# A nanobody against an LpdD-like protein

The starting design was a nanobody set against a Bacillota protein containing an LpdD-like chaperone-like domain. Its three binding loops, CDR1 to CDR3, covered a largely helical surface and the adjoining strand and loops. All structures, and every gain, loss or lack of change described here, were estimated by computation rather than measured.

Target sequence: MNSIRERVGTGKYVVEGFAIWCGEALNITIGGGEKYHIGAVGIAIPSSLKGENKRSATTSVLCIQEHKEDEYARYAAKHLATALDCVVTVSIGIHIDDVSKEDIEVLSNNFKEIIDKFEKSLSSRTKSKSSLSYF

Starting nanobody: EVQLLESGGGLVQPGGSLRLSCAASGRPSFYYSRAWFRQAPGKERELVSEIGIGGTINYADSVKGRFTISRDNSKNTLYLQMNSLKPEDTAVYYCNAGIALGGRRYDYWGQGTLVTVSS

The two are predicted to dock like this:
């Protein structure tokens, strides 16, 4: 299966992820901070609204523990499924011990950035020019 | 930092309607959860409605069916449409933006806007 890795930030502010194409669908794992784990899992299924110009996505989320990543998983899955027009699953776990307000702001910015990076890199799969020859 | 400024409060008769607005500045609001809380005199602050960064919406039972929360990301503004207002809806209404990760939550609050439902 084809895969893409993205990484934003360093040290305790790292957010990194691994995306795997399963046919025309995506499985994405995002970890970050000091301890990686799975706090939430989301799935989004794109839908065409009347008019075709207002794509949206139907989303479901499972919060695995009393973690607060459920809305992050929902955002990531919905955003990417809408933008890429495919089924997307996302698992997310980002943790810093005794996290401060400033730590959360930095991690949230890096989270937004990694989602934007995935949107760009995963979009290029269909737009990339193949230079490979099967001769 | 996030700064929140509410508007739209006032005096209204029972059965009337008001629309509250909350402009946010300082940071993009899309990665904050947004909410309305209210506090009546002598009572604890209570959640009225919230909308998460992923689009999940919740309402307090006492306002369900009468109040509608919405957001306009292009104007960085949160709204609360309040219909069929009752005297018990009289309170100071506060706009909230929340950021949470790893079991910790931090909140930003507006100054509040007064809603009075009275004849």
């Amino acid at each position: 299966m084809n895969s893409i890795r993205e990484r934003v930030g360093t040290g305790k502010y790292v957010v990194e992820g691994f995306a795997i194409w399963c046919g025309e669908a995506l499985n994405i794992t995002i970890g970050g901070g000091e301890k990686y784990h799975i706090g939430a899992v989301g799935i989004a299924i794109p839908s065409s609204l009347k008019g075709e110009n207002k794509r949206s996505a139907t989303t479901s989320v499972l919060c695995i523990q009393e973690h607060k990543e459920d809305e992050y998983a929902r955002y990531a899955a919905k955003h990417l499924a809408t933008a890429l027009d495919c089924v997307v699953t996302v698992s997310i776990g980002i943790h810093i011990d005794d996290v401060s307000k400033e730590d959360i702001e930095v991690l949230s910015n890096n989270f937004k950035e990694i989602i934007d990076k995935f949107e760009k890199s995963l979009s290029s799969r269909t737009k990339s020019k193949s230079s490979l020859s099967y001769f | 930092e996030v700064q929140l400024l509410e508007s739209g409060g006032g005096l209204v008769q029972p059965g009337g309607s008001l629309r509250l607005s909350c402009a946010a500045s300082g940071r993009p609001s899309f990665y904050y959860s947004r909410a309305w809380f209210r506090q009546a005199p002598g009572k604890e602050r209570e959640l009225v409605s919230e909308i998460g960064i992923g689009g999940t919406i919740n309402y307090a039972d006492s306002v369900k069916g009468r109040f509608t929360i919405s957001r306009d990301n292009s104007k960085n503004t949160l709204y609360l449409q309040m219909n069929s207002l009752k005297p018990e809806d009289t309170a100071v209404y506060y706009c909230n933006a929340g950021i949470a990760l790893g079991g910790r939550r931090y909140d930003y609050w507006g100054q509040g806007t007064l809603v009075t439902v009275s004849s």

Numbering is sequential along each chain, without an antibody scheme. CDR1 lay along the target helix bearing E105, S108 and K112, while CDR2 met target E71, Y72 and R74. CDR3 covered target I94, V99, I104 and L107, with a salt bridge to D98 nearby. Each trial mutated the running best, initially this design, and was compared with it.

## Trial 1: G54D

Binder G54, in CDR2, hydrogen-bonded through its backbone to target E71. Replacing it with aspartate left the modelled interaction about as strong, and the mutation was not kept. D54 formed a salt bridge with target R74, touched Y75 and made a backbone hydrogen bond to K78. However, binder T56 lost its bonds to target E71 and R74, so gains and losses may have cancelled.

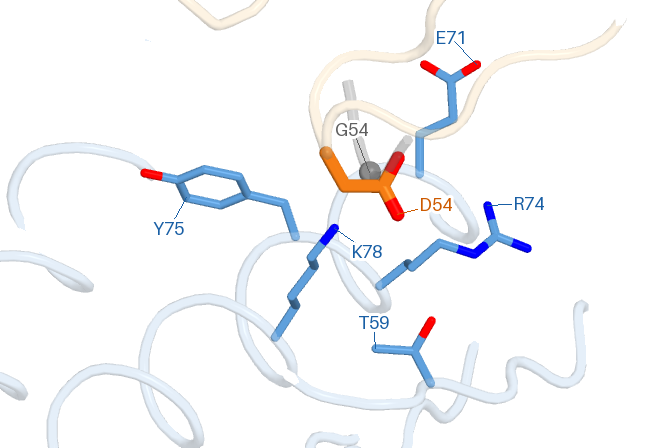
G54D beside target E71, R74, Y75 and K78, with the old side chain gray, the new one orange and target residues blue. In every panel, a dashed line is a polar contact in that particular model; the text counts only contacts that most of the models share.

## Trial 2: T56S

Binder T56 hydrogen-bonded to target E71 and R74. Serine, which retains the hydroxyl but lacks the methyl group, was expected to enhance affinity, and this design became the running best. S56 kept the bond to E71 and rested against R74. The smaller side chain may have fitted more easily, although the contacts alone did not explain the gain.

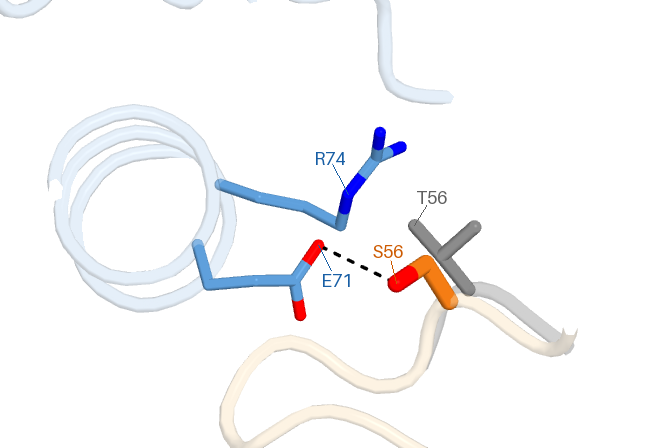
T56S with target E71 and R74.

## Trial 3: I99L and R104E

In CDR3, binder I99 lay against target I104 and E105, while binder R104 paired with target D98 and touched V99. Mutating both made little difference to predicted affinity, and the pair was set aside. L99 additionally reached target K101; E104 stayed against V99 but lost the salt bridge. Extra packing possibly offset the missing charge pair.

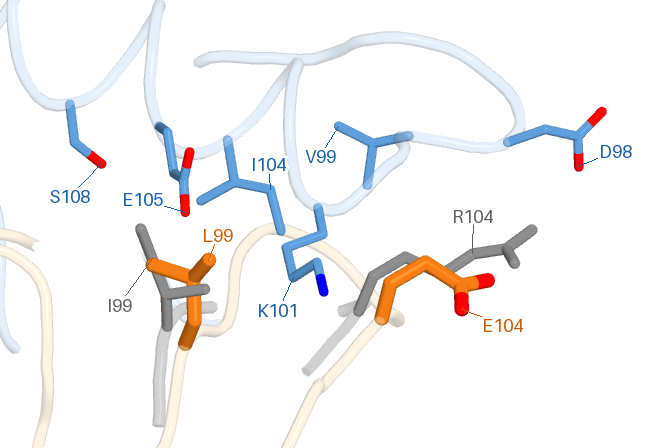
I99L and R104E with target D98, V99, K101, I104 and E105.

## Trial 4: F30L and G54V

Binder F30 rested on target Y75 and K112, and the backbone of binder G54 bonded to target E71. With leucine and valine in their places, the modelled interaction became far weaker. No reliable binding arrangement emerged, so new contacts could not be assigned. Either losing the aromatic ring or forcing a branched residue into CDR2 could have been responsible.

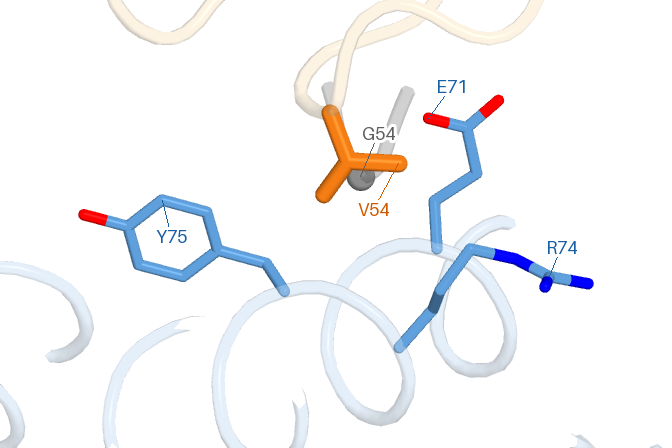
G54V with target E71, R74 and Y75.

## Trial 5: I53T and I99E

Binder I53 touched target E71 and Y72, also bonding to E71 through its backbone, and binder I99 contacted target I104 and E105. Making both positions polar was expected to reduce affinity. The nanobody shifted: T53 met target D70, E99 retained only I104, and CDR1 lost packing against target S108, N109 and K112. The isoleucines may have helped hold the nanobody in place, though their roles were not separated.

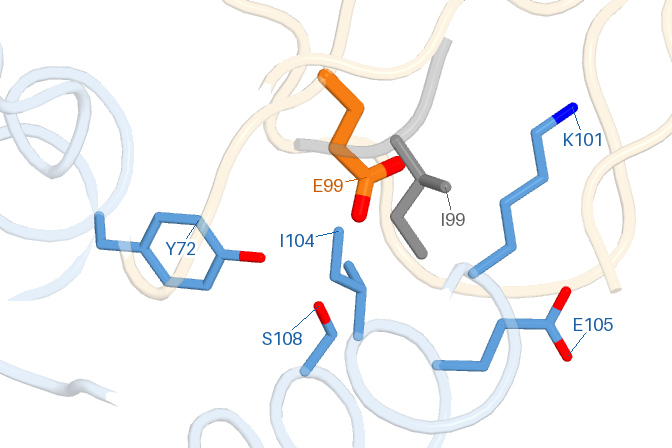
I99E with target Y72, K101, I104 and E105.

## Trial 6: Y32W and S56G

Binder Y32 hydrogen-bonded to target E105, while binder S56 bonded to target E71 and touched R74. Predicted affinity held roughly steady after both mutations, and neither was adopted. W32 only grazed E105. Binder G55 and G56 made backbone bonds to E71 as binder I53 lost its own, suggesting that a flexible CDR2 could partly replace side-chain bonding with backbone bonding.

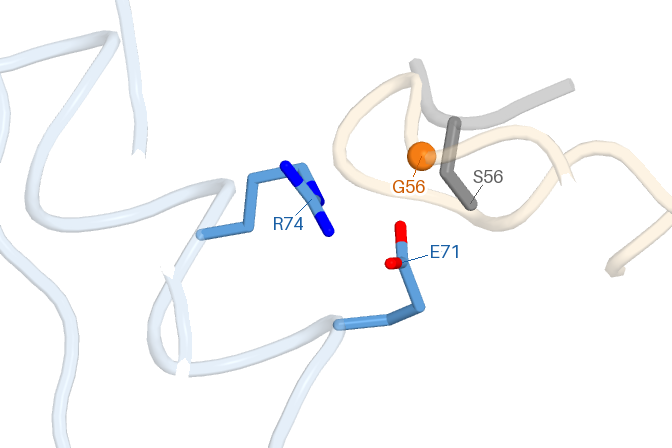
S56G with target E71 and R74.

## Trial 7: F30W and I99L

Binder F30 contacted target Y75 and K112, and binder I99 contacted target I104 and E105. With tryptophan and leucine, the modelled interaction grew stronger, and both joined T56S in the running best.

W30 kept the old contacts and extended to target Y72, S108 and F111. L99 added target K101, and binder G55 gained a backbone bond to target E71. The broader ring plausibly covered the aromatic patch more fully, but neither mutation was tested alone.

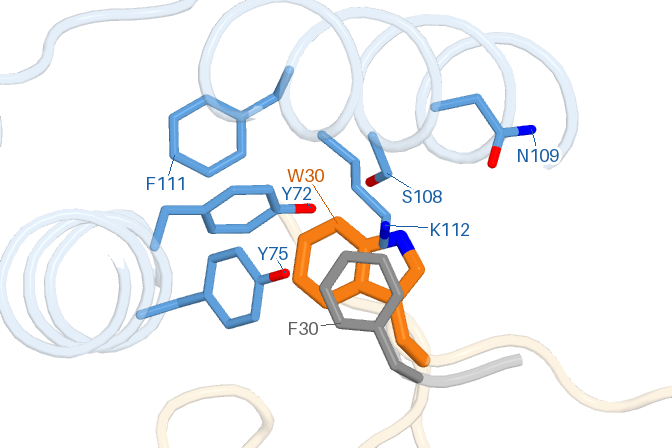
F30W with target Y72, Y75, S108, F111 and K112.

## Trial 8: Y106D

Binder Y106 lay across target S100, K101 and I104 and hydrogen-bonded to the backbone of V99. Aspartate here weakened the modelled interaction. D106 touched only K101, and binder Y32 and L99 lost their contacts with target E105. A short carboxylate probably could not replace the ring's nonpolar surface, even beside a lysine.

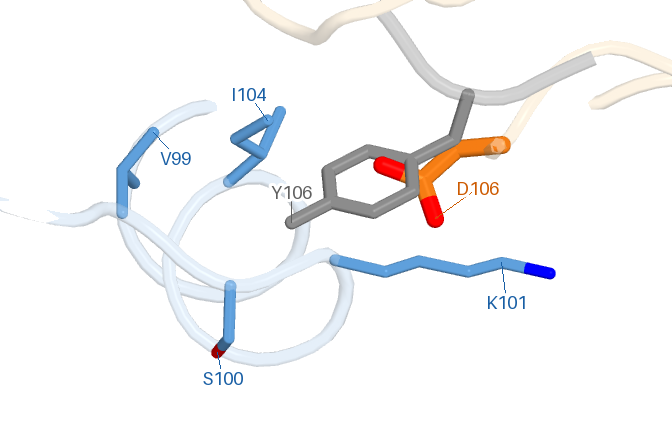
Y106D with target V99, S100, K101 and I104.

## Trial 9: G54V and Y106W

Binder G54 supplied a backbone bond to target E71, while binder Y106 engaged target V99, S100, K101 and I104. Enlarging both was expected to reduce affinity greatly. V54 met target R74 and Y75, but binder G55 and S56 lost bonds to E71. W106 kept only S100 and K101. Disturbance of either loop, or both, could account for the decline.

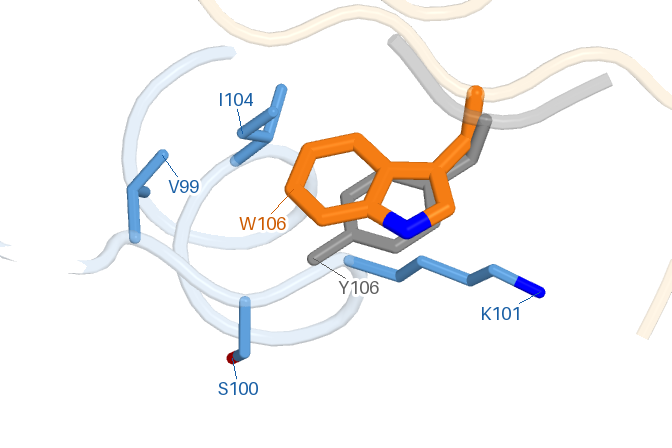
Y106W with target V99, S100, K101 and I104.

## Trial 10: Y108E

Binder Y108 leaned on target K101 and hydrogen-bonded to it. Glutamate brought no appreciable change in predicted affinity, so tyrosine stayed. E108 formed a salt bridge with the same lysine, apparently a fair exchange for the contacts of the ring.

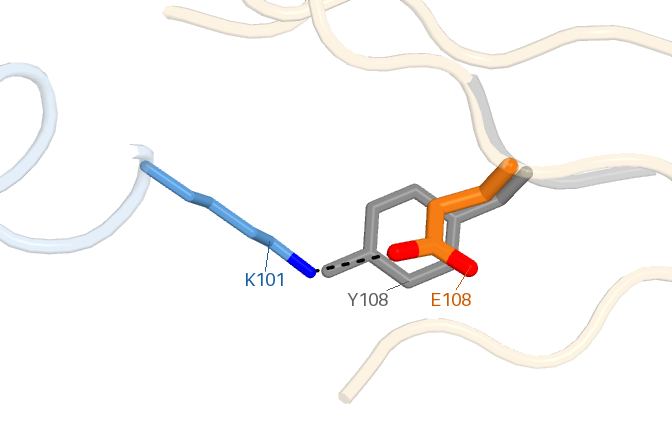
Y108E with target K101.

## Trial 11: G54Y and G102R

Binder G54 bonded to target E71, whereas binder G102 only skirted target E66, H67 and K68. When both glycines received large side chains, the modelled interaction got much weaker. R102 touched target V99 and made a backbone bond to K68. Y54 met target Y72, Y75, F111 and K112 and bonded to the backbone of S108. Binder W30 lost Y75 and F111, and binder G55 lost its E71 bond. The tyrosine may have competed for the tryptophan's site, though the arginine could also have contributed.

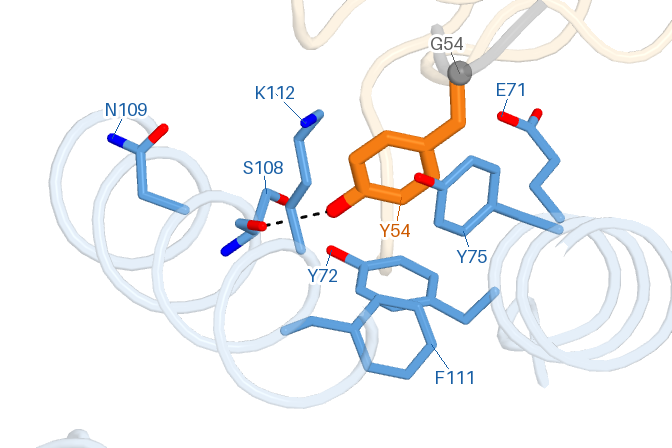
G54Y, with the old binder laid onto the new pose, near target E71, Y72, Y75, S108, F111 and K112.

## Trial 12: L101I and G102L

Binder L101 sat against target Y72 and I104, next to the scarcely engaged binder G102. A large reduction in affinity was predicted for this pair of mutations. I101 kept both partners and L102 reached target I94, H95, I96 and V99, while binder G55 lost target E71 and binder L99 lost target K101. These contacts did not readily explain so large a decline; crowding or loop strain was possible.

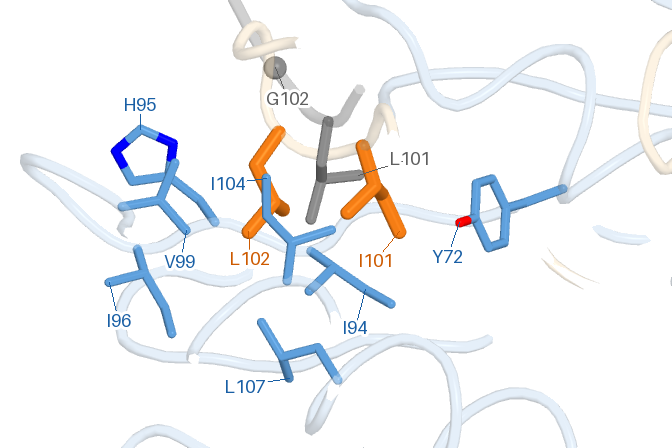
L101I and G102L with target Y72, I94, H95, I96, V99 and I104.

## Trial 13: Y106I

Isoleucine replaced binder Y106, which bonded to the target V99 backbone and covered S100, K101 and I104. The modelled interaction was essentially unchanged, and the running best stood. I106 retained K101 and I104, suggesting that nonpolar packing could suffice without the hydroxyl. Elsewhere, binder W30 lost some packing while binder R27 gained a salt bridge to target E105, complicating that reading.

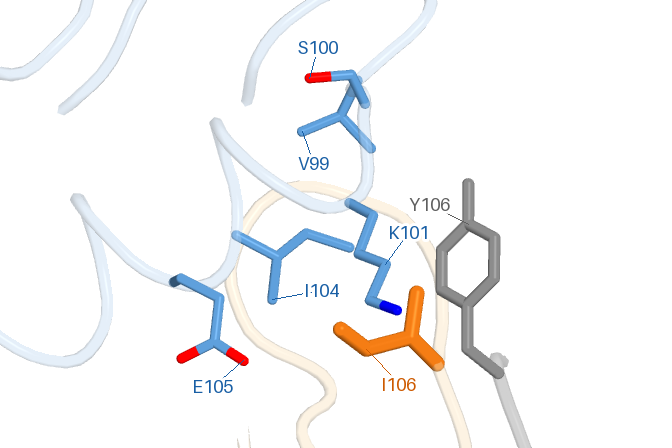
Y106I with target V99, S100, K101 and I104.

## Trial 14: Y106E

Binder Y106, with its contacts to target V99, S100, K101 and I104, was next mutated to glutamate. This was expected to reduce affinity sharply. E106 touched only K101, and binder W30 lost target S108 and F111. As with aspartate, the likely problem was a charge where target I104 needed a nonpolar partner.

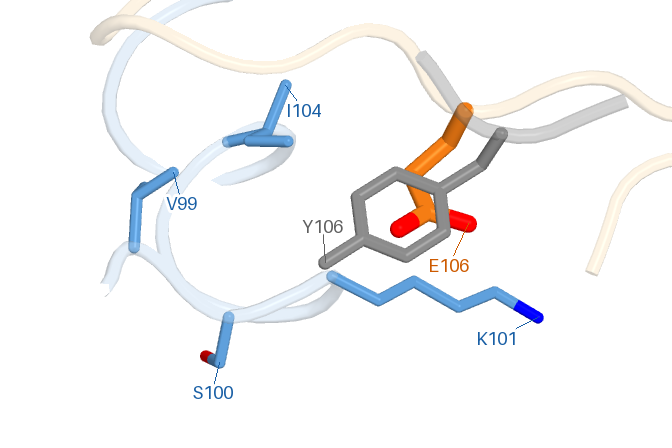
Y106E with target V99, S100, K101 and I104.

## Trial 15: Y31S and G55N

Binder Y31 rested on target E105 and S108, and binder G55 made a backbone bond to target E71. The double mutant had about the same predicted affinity and was not carried forward. S31 hydrogen-bonded to S108, while N55 found no lasting partner. New backbone bonds from binder G102 to target I94 and I96 may have compensated.

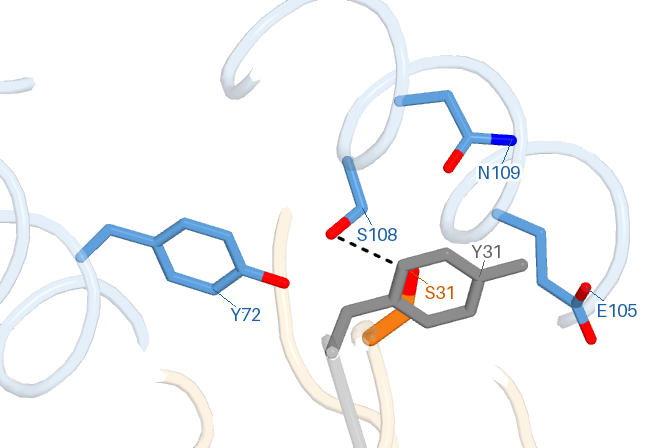
Y31S with target Y72, E105, S108 and N109.

## Trial 16: G52S

Binder G52 made only glancing contact with target E71. On mutation to serine, the modelled interaction got weaker. S52 touched and hydrogen-bonded to E71, but binder I53, G55 and S56 lost bonds to that residue. The new hydroxyl appeared to displace a network worth more than its own bond.

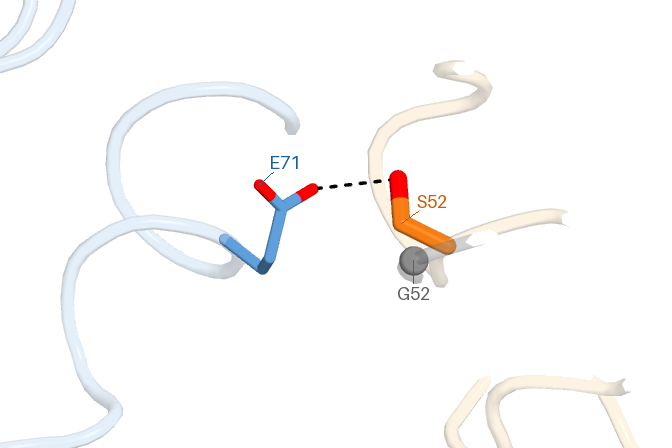
G52S with target E71.

## Trial 17: Y31P and G102S

Binder Y31 contacted target E105 and S108, and binder G102 lightly brushed target E66, H67 and K68. Proline and serine together were expected to enhance affinity, and both entered the running best.

P31 retained S108, and binder W30 gained a hydrogen bond to that residue's backbone. S102 bonded to the backbone of target I94 and I96 and touched H95 and V99. Proline may have steadied CDR1 while serine secured CDR3 to the target strand, but their contributions were not separated.

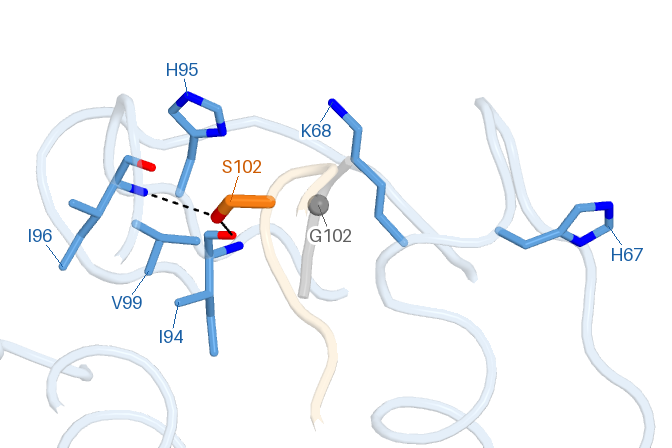
G102S with target I94, H95, I96 and V99.

## The final design

The best design came from trial 17 and carried F30W, Y31P, T56S, I99L and G102S. Its modelled interaction was far stronger than that of the starting design, and its interface was predicted with moderate confidence.

Final nanobody: EVQLLESGGGLVQPGGSLRLSCAASGRPSWPYSRAWFRQAPGKERELVSEIGIGGSINYADSVKGRFTISRDNSKNTLYLQMNSLKPEDTAVYYCNAGLALSGRRYDYWGQGTLVTVSS

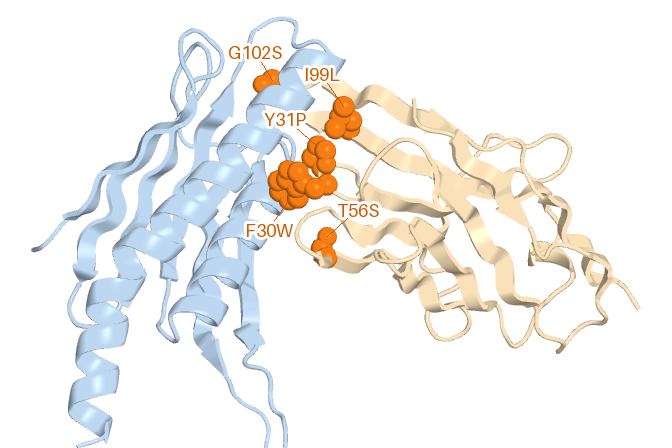
The final complex, with the target pale blue, the binder pale orange and side chains that differ from the start as orange spheres.

## What this target wants from a binder

The predictions favored a broad aromatic side chain at binder position 30, facing target Y72, Y75 and F111, together with leucines at binder 99 and 101 around target I104. Binder 106 did best with tyrosine or isoleucine, both of which reached I104. Acidic residues were disfavored there, although glutamate was tolerated at binder 108, where it paired with target K101.

Around target E71, the predictions favored a compact CDR2 offering backbone hydrogen bonds: glycines at 52, 54 and 55, isoleucine at 53 and serine at 56. Aspartate was tolerated at 54, but every design with valine or tyrosine there fared far worse, always alongside another mutation.

At binder 102, a small hydroxyl able to reach the backbone of target I94 and I96 was favored, in combination with proline at binder 31; leucine and arginine at 102 appeared only in pairs with much weaker modelled interactions. Overall, the predictions argued against new contacts that came at the expense of the network around target E71 or the nonpolar cover over target I104.